Nanobody substitutions against a Treponema BrnT family toxin

The nanobody covers a mixed surface on its target, a BrnT family toxin from Treponema: strands bearing tyrosines and glutamates, a partly acidic loop, and a helix with basic and hydrophobic side chains. All structures and outcomes here are predictions from a model, and none has been checked by experiment.

Target sequence: MPKGELIIDGRFEWWSEKNEANIINHGYSFKEIEAVFDDPYFYEMYDRKHSDESQTRYFGLGCIADKFLALQVSFTEKERIHLITARDATPKEREKYYERLRKIYHKM

Starting nanobody: QVQLVESGGGLVQAGGSLRLSCAASGYTPGINTFGWFRQAPGKEREGVAAMFTRNGYTLYADSVKGRFTISRDKGKNTVYLQMDSLKPEDTATYYCAAEVTLEGGDWEWQWGQGTQVTVSS

A model of the two together, with the target as the first chain:
């Protein structure tokens, strides 16, 4: 699939055709989900299966809209955060997010 | 594998200050949180301070708020705990810890060996 134009928005970037596909497939534009990276409890993990010597890919779990909207995002990061996909977190992913948060607060 | 090495512990008079350092080395693909914990003799290990790596947000135990500060070197895997206005009840072994992501989205805390802080009256 052609990538289209590289869109740069502050510390974020994405290919325009990836953004269009994400709207069609998942219902989110990348612009509207940028705030998920401001969630203090944003939880990221290495995507070993999709990482190689040329790029490191991550999955992230976080919330926006005062924790009403839990999202899973896929991205790489060098100078900017390069958004690849963003979708609703699954119920299992949502439970992991809140379980982790509960355990952090319990330790404190 | 993350390796955590604490330093900076010692003996200090009440009201004094101490700065602990923690050097993190090794493979660290998914550190989401750095933390400082402490354990006094006969007590459970307790959290003291935490820092979330993505945005630098910090949390503190109520007993140390306003006296202790967690910080991190820009571009380095070194975490600090600045301890001011020390009290005898702060006497403990202090541990640096990192919350690492495991394959499958689980997590675990990895720990340093600890450094002793003793606050005398």
């Amino acid at each position: 699939m052609p990538k289209g134009e590289l869109i740069i928005d502050g510390r974020f970037e994405w290919w325009s055709e990836k953004n269009e596909a994400n709207i069609i497939n998942h219902g989110y534009s990348f612009k509207e989900i940028e705030a998920v990276f401001d969630d203090p409890y944003f939880y990221e993990m290495y995507d070993r299966k999709h990482s190689d010597e040329s790029q490191t890919r991550y999955f992230g779990l976080g919330c926006i809209a005062d924790k009403f909207l839990a999202l899973q995002v896929s991205f790489t990061e060098k100078e900017r955060i390069h958004l690849i996909t963003a979708r609703d977190a699954t119920p299992k992913e949502r439970e992991k997010y809140y379980e982790r948060l509960r355990k952090i607060y319990h330790k404190m | 594998q993350v390796q955590l090495v604490e330093s900076g512990g010692g003996l200090v008079q009440a009201g004094g200050s101490l700065r602990l350092s923690c050097a993190a080395s090794g493979y660290t693909p998914g550190i989401n949180t750095f933390g400082w914990f402490r354990q006094a003799p006969g007590k459970e290990r307790e959290g003291v301070a935490a820092m979330f790596t993505r945005n630098g947000y910090t949390l503190y135990a109520d007993s140390v708020k306003g006296r202790f500060t967690i910080s991190r070197d820009k571009g380095k895997n070194t975490v600090y705990l600045q301890m001011d206005s020390l009290k005898p009840e702060d006497t403990a072994t202090y541990y640096c810890a990192a919350e690492v992501t495991l394959e499958g989205g689980d997590w675990e805390w990895q720990w340093g060996q600890g450094t002793q802080v003793t606050v005398s009256s």

Numbering runs sequentially along each chain, not by an antibody scheme. Substitutions are always in the binder, and each round is made from and compared with the reference, the best design so far.

Q: How does Asn32Gln + Leu59Ser + Leu102Arg, one substitution in each CDR loop, fare?

A: It ranks far lower and is dropped. Binder Asn32 packs against target Tyr43 and hydrogen-bonds to the target's Glu44 backbone, while the two leucines make little contact. The variant cannot be placed reliably, so contacts do not reveal the cause.

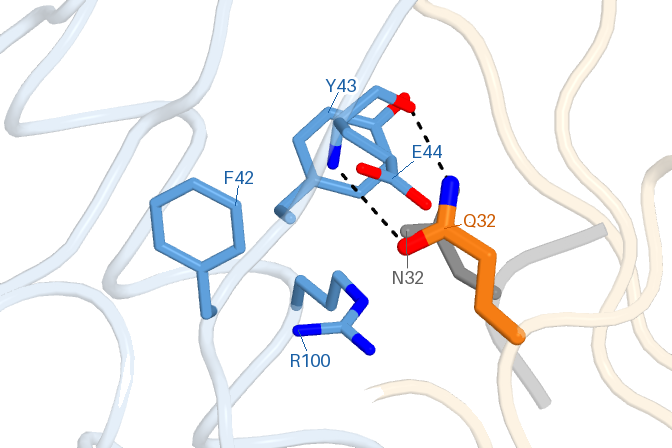
Asn32Gln beside target Tyr43 and Glu44, with the old side chain gray, the new one orange and target residues blue. Here and below, any dashes link polar atoms that lie close in one sampled model; the text counts only contacts that most of the models share.

Q: What does Trp107Phe in CDR3 do?

A: Computed binding is about level, and the reference stays. The smaller ring still lies against target Arg100 and trades target Glu99 for Lys103, while binder Asp106 loses a hydrogen bond. Tryptophan's full bulk appears unnecessary.

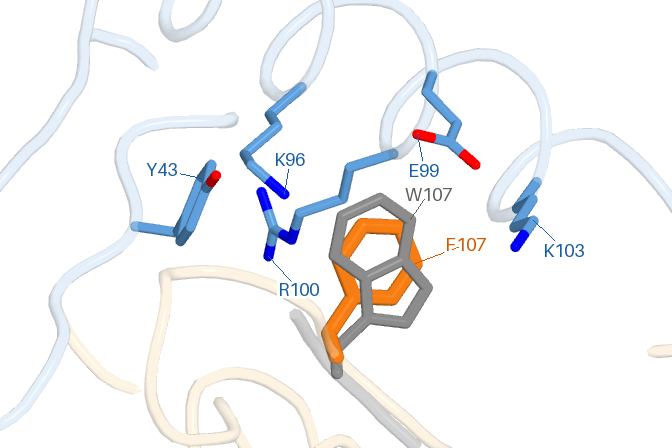
Trp107Phe near target Glu99, Arg100 and Lys103.

Q: What follows from Leu59Val + Gly104Val + Asp106Asn, in CDR2 and CDR3?

A: A predicted loss, so the set is discarded. Val59 and Val104 reach target Met108 and Met45, respectively. However, neutral Asn106 gives up the salt bridge to target Lys96, and the binder backbone at 105 and 106 stops bonding to target Tyr43. These polar losses may outweigh the added packing.

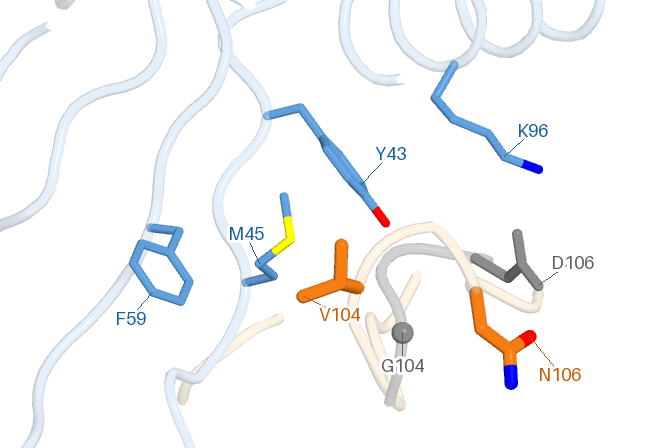
Gly104Val + Asp106Asn with target Tyr43, Met45 and Lys96.

Q: Where does Asn55Arg in CDR2 rank?

A: Far below the reference. Asn55 hydrogen-bonds to the backbone of target Asp39, whereas the arginine variant finds no dependable binding position. A positive charge might seem to suit this acidic loop, but the long side chain may not fit.

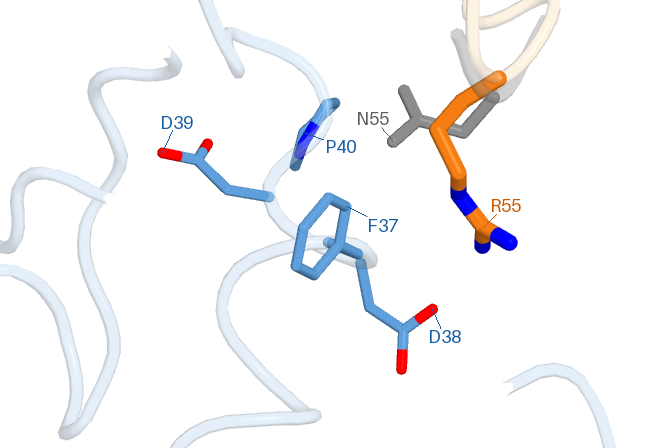
Asn55Arg beside target Asp38, Asp39 and Pro40.

Q: How does the calculation treat Asn32Ile + Gly104Glu + Asp106His, in CDR1 and CDR3?

A: It strongly disfavors the set, and the complex becomes uncertain. Isoleucine cannot supply Asn32's side-chain hydrogen bond, and histidine lacks the negative charge that Asp106 offers target Lys96. Either could matter, as could losing a flexible glycine.

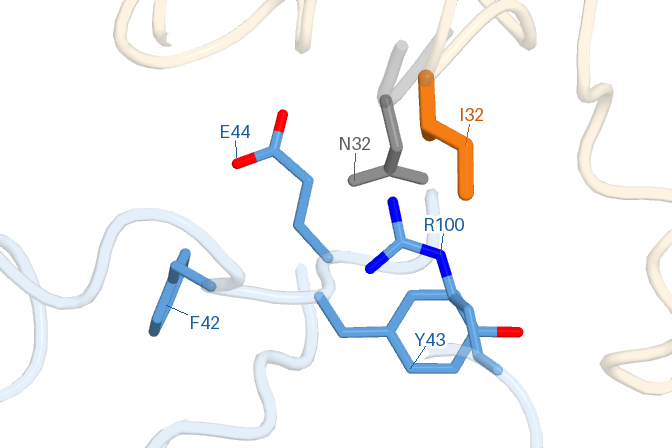
Asn32Ile near target Tyr43 and Glu44.

Q: What about Pro29Ser + Thr33Ile + Glu103Ser, in the same two loops?

A: Computed binding falls steeply, leaving the starting design as the reference. The substitutions remove Thr33's hydroxyl, which bonds to target Arg100, and Glu103's charge, which pairs with target Arg48. No trustworthy arrangement emerges to show what replaces them.

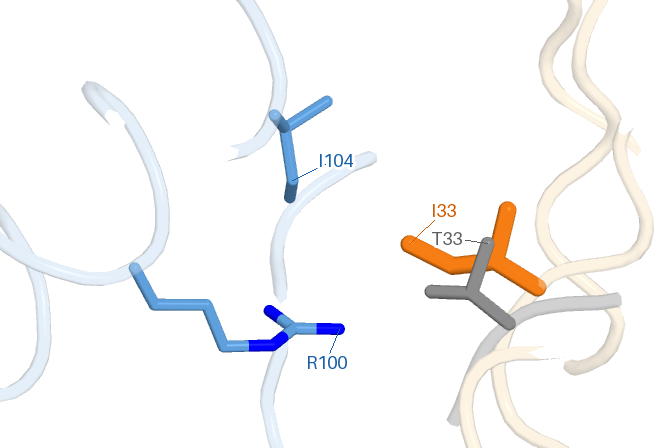
Thr33Ile with target Arg100 and Ile104.

Q: How does Pro29Phe + Leu102Arg + Trp107Phe, again in CDR1 and CDR3, compare?

A: It ranks higher and becomes the reference. Pro29 only grazes target Tyr58, whereas Phe29 packs against target Tyr46. Arg102 has no lasting partner, Phe107 rests on target Tyr43 and Arg100, and binder residues 105 and 106 lose their backbone hydrogen bonds. Since Trp107Phe alone is neutral, the aromatic contact at 29 is a plausible, though unisolated, source of the gain.

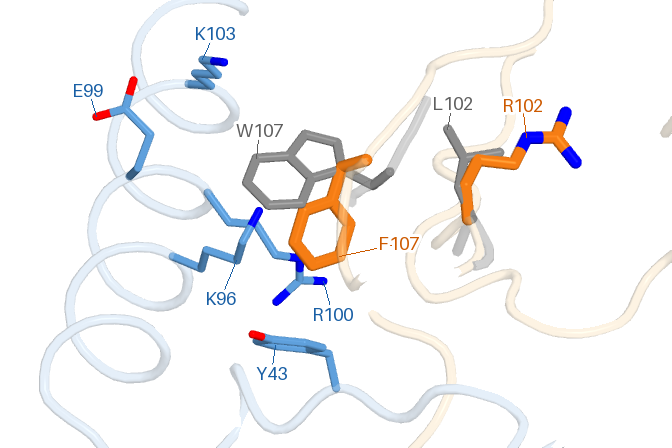
Leu102Arg + Trp107Phe with target Tyr43, Arg100 and Lys103.

Q: What happens with Asn32Gln + Thr33Val in CDR1, together with Glu99Asp in CDR3?

A: Computed binding goes up, and all three are carried forward. Gln32 keeps the bond to the target's Glu44 backbone, and the shorter Asp99 keeps the salt bridge to target Arg100. Val33 exchanges a hydrogen bond to that arginine for hydrophobic contact with target Ile104. At target Lys107, a salt bridge from the binder's framework Glu44 replaces packing by binder Phe37 and Trp109. No single substitution can be credited.

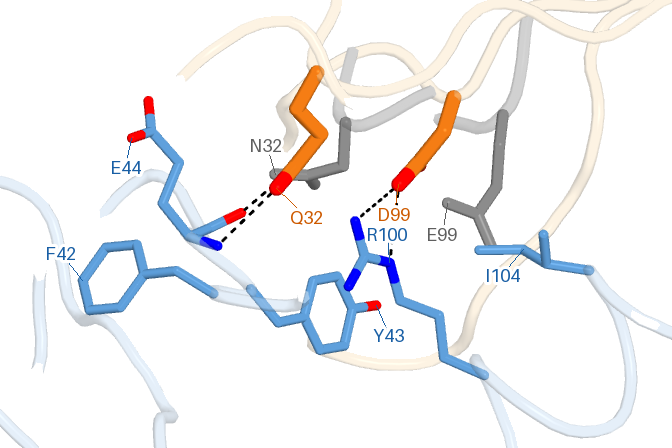
Asn32Gln + Glu99Asp near target Tyr43, Glu44 and Arg100.

Q: What is the effect of Gly105Arg in CDR3?

A: The ranking hardly moves, so glycine stays. Arginine turns a glancing contact with target Lys96 into packing, but the like charges may cancel any benefit.

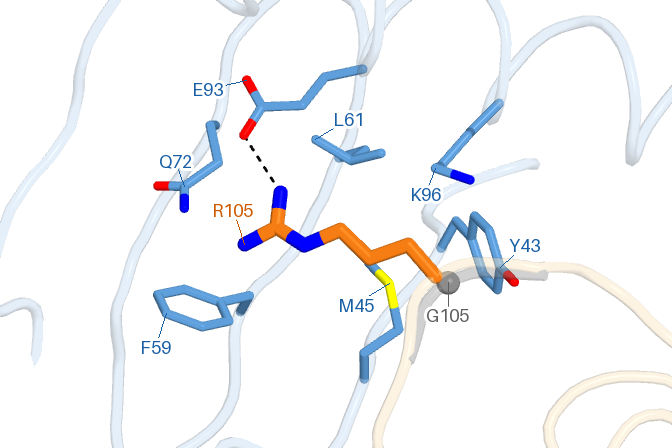
Gly105Arg among target Tyr43, Glu93 and Lys96.

Q: How does Phe29Ser + Gln32Asn + Phe107Tyr, in CDR1 and CDR3, fare?

A: It brings a large predicted loss and is dropped. Asn32 retains the hydrogen bond and Tyr107 the helix contacts, but little Ser29 cannot reproduce phenylalanine's packing against target Tyr46 and Thr56. That is a likely contributor, although binder Glu44 also lets go of target Lys107, and binder Tyr57 loses its bond to target Tyr41.

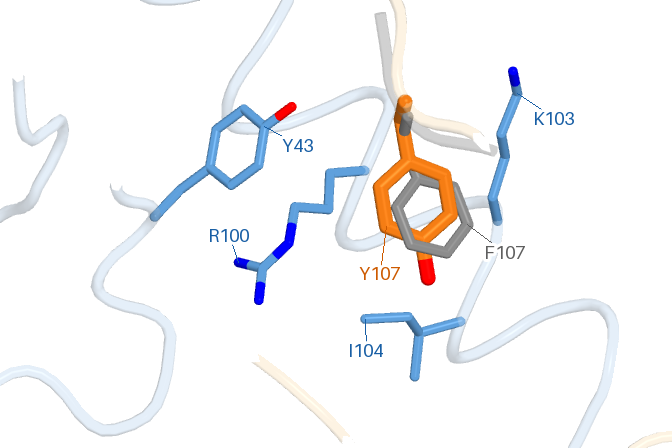
Phe107Tyr against target Arg100, Lys103 and Ile104.

Q: And the related set Phe29Ser + Gln32Arg + Phe107Tyr?

A: It is predicted to bind far worse, with no reliable placement on the target. Arginine at binder position 32 does not rescue the other two substitutions, and its own effect cannot be separated from theirs.

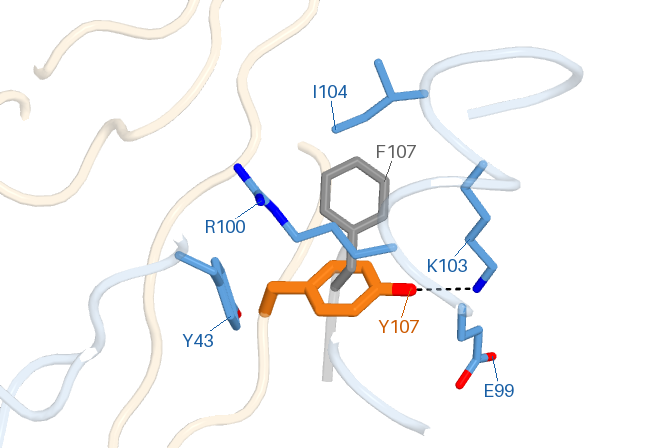
Phe107Tyr with target Tyr43, Glu99 and Arg100.

Q: What does Phe29Tyr + Arg54Lys + Asn55His do across CDR1 and CDR2?

A: The prediction is essentially unchanged, as is the reference. Tyr29 preserves the ring's packing and adds a hydrogen bond to target Tyr46. Lys54, like arginine, pairs with target Glu44 and Glu77, and His55 bonds to the backbone of target Phe37. Keeping a ring at 29 and a positive charge at 54 seems sufficient, and the extra hydrogen bonds bring no net gain.

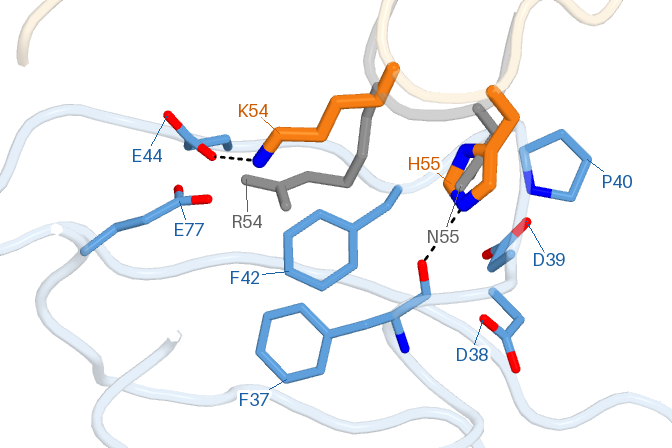
Arg54Lys + Asn55His near target Phe37, Glu44 and Glu77.

Q: Where does Val33Ile + Asp99Glu + Glu103Asp, in CDR1 and CDR3, rank?

A: Lower, so it is set aside. Ile33 still meets target Ile104, and the acids keep their salt bridges to target Arg100 and Arg48. These local contacts explain little, though binder Glu44 loses its salt bridge to target Lys107, suggesting that small length changes can shift the wider fit.

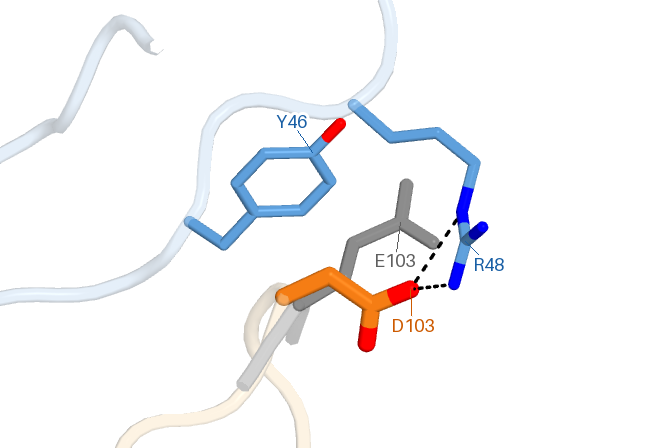
Glu103Asp beside target Tyr46 and Arg48.

Q: What comes of Ala50Ser + Leu59Val + Phe107His, in CDR2 and CDR3?

A: The calculation disfavors it, and the reference holds. Binder position 50 remains marginal, and Val59 adds contact with target Met108 as binder Ala61 loses it. His107 stays on target Arg100 and Lys103 but leaves Ile104, so a more polar ring may suit this patch less well.

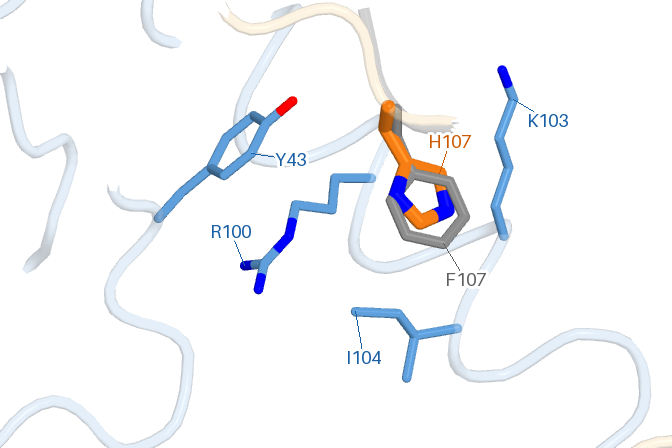
Phe107His with target Arg100, Lys103 and Ile104.

Q: How does Arg54Gly + Thr101Lys + Glu103Ser, in those same loops, compare?

A: Computed binding drops sharply, and no convincing complex forms. The discarded set removes the charges that pair with target Glu44, Glu77 and Arg48. It also puts a long lysine where compact Thr101 nestles against target Glu44, Met45 and Tyr58. Lost salt bridges and crowding are both plausible causes.

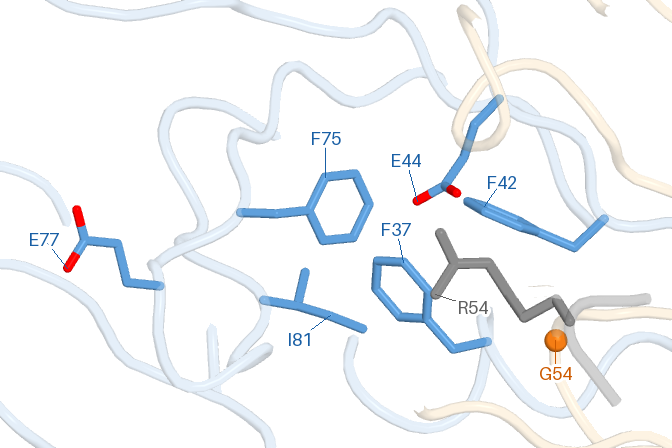
Arg54Gly near target Phe42, Glu44 and Glu77.

Q: What about Phe52Ala + Asn55Gln + Thr101Val, also in CDR2 and CDR3?

A: It ranks about even and is not adopted. Ala52 keeps contact with target Pro40 but loses target Tyr41 and Ile104. Gln55 gains hydrogen bonds to the target backbone at Phe37 and Asp39, while Val101 packs much as the similarly shaped threonine does. Gains and losses may balance.

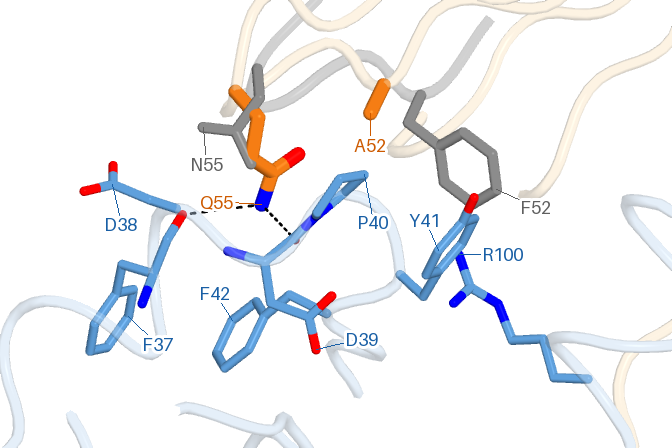
Phe52Ala + Asn55Gln with target Phe37, Asp39, Pro40 and Tyr41.

Q: What does Leu59Ser in CDR2 do by itself?

A: It is favored by the calculation and becomes the reference. Leucine only packs against target Tyr105, whereas serine keeps that contact and adds a hydrogen bond. Binder Phe52 now reaches the same tyrosine. These additions probably outweigh the lost bond between binder Tyr57 and target Tyr41.

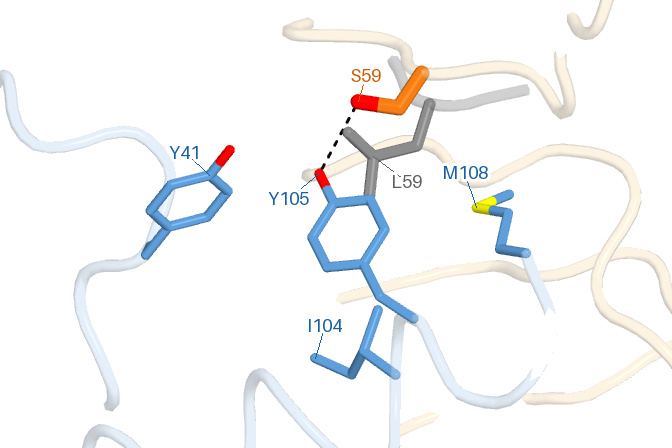
Leu59Ser beside target Ile104, Tyr105 and Met108.

The best design overall carries Pro29Phe + Asn32Gln + Thr33Val + Leu59Ser + Glu99Asp + Leu102Arg + Trp107Phe. It is predicted to bind far better than the start, with a confidently modelled interface. It includes all three substitutions rejected in the first round, so their effect evidently depends on the surrounding sequence.

Final nanobody: QVQLVESGGGLVQAGGSLRLSCAASGYTFGIQVFGWFRQAPGKEREGVAAMFTRNGYTSYADSVKGRFTISRDKGKNTVYLQMDSLKPEDTATYYCAADVTREGGDFEWQWGQGTQVTVSS

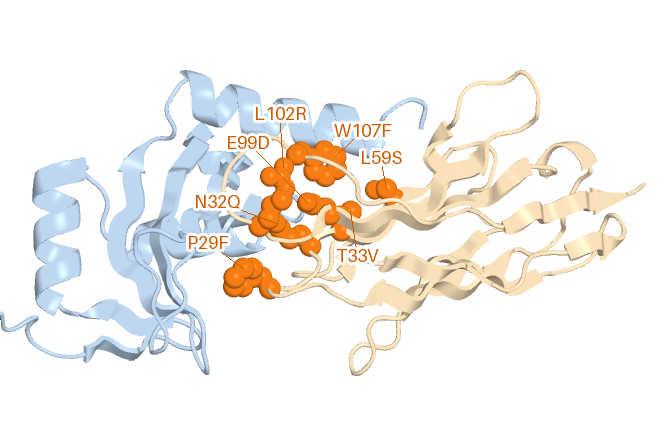
The whole final complex, with the target pale blue, the binder pale orange and side chains that differ from the start as orange spheres.

Against this target, the predictions favor an aromatic ring at binder position 29 for target Tyr46, and Val33 and Phe107 around target Ile104. They favor complementary charges: arginine or lysine at 54 for target Glu44 and Glu77, and acids at binder positions 44, 99 and 103 for target Lys107, Arg100 and Arg48, respectively. An amide at 32 bonds to the target's strand backbone, a compact residue fits at 101, and serine at 59, the only gain isolated by a single substitution, engages target Tyr105.

The clearest thing to avoid is arginine at binder position 55. With less certainty, because the substitutions come in groups, the predictions also argue against serine at 29, histidine at 107, lysine at 101, and removing the charge at 54 or 103.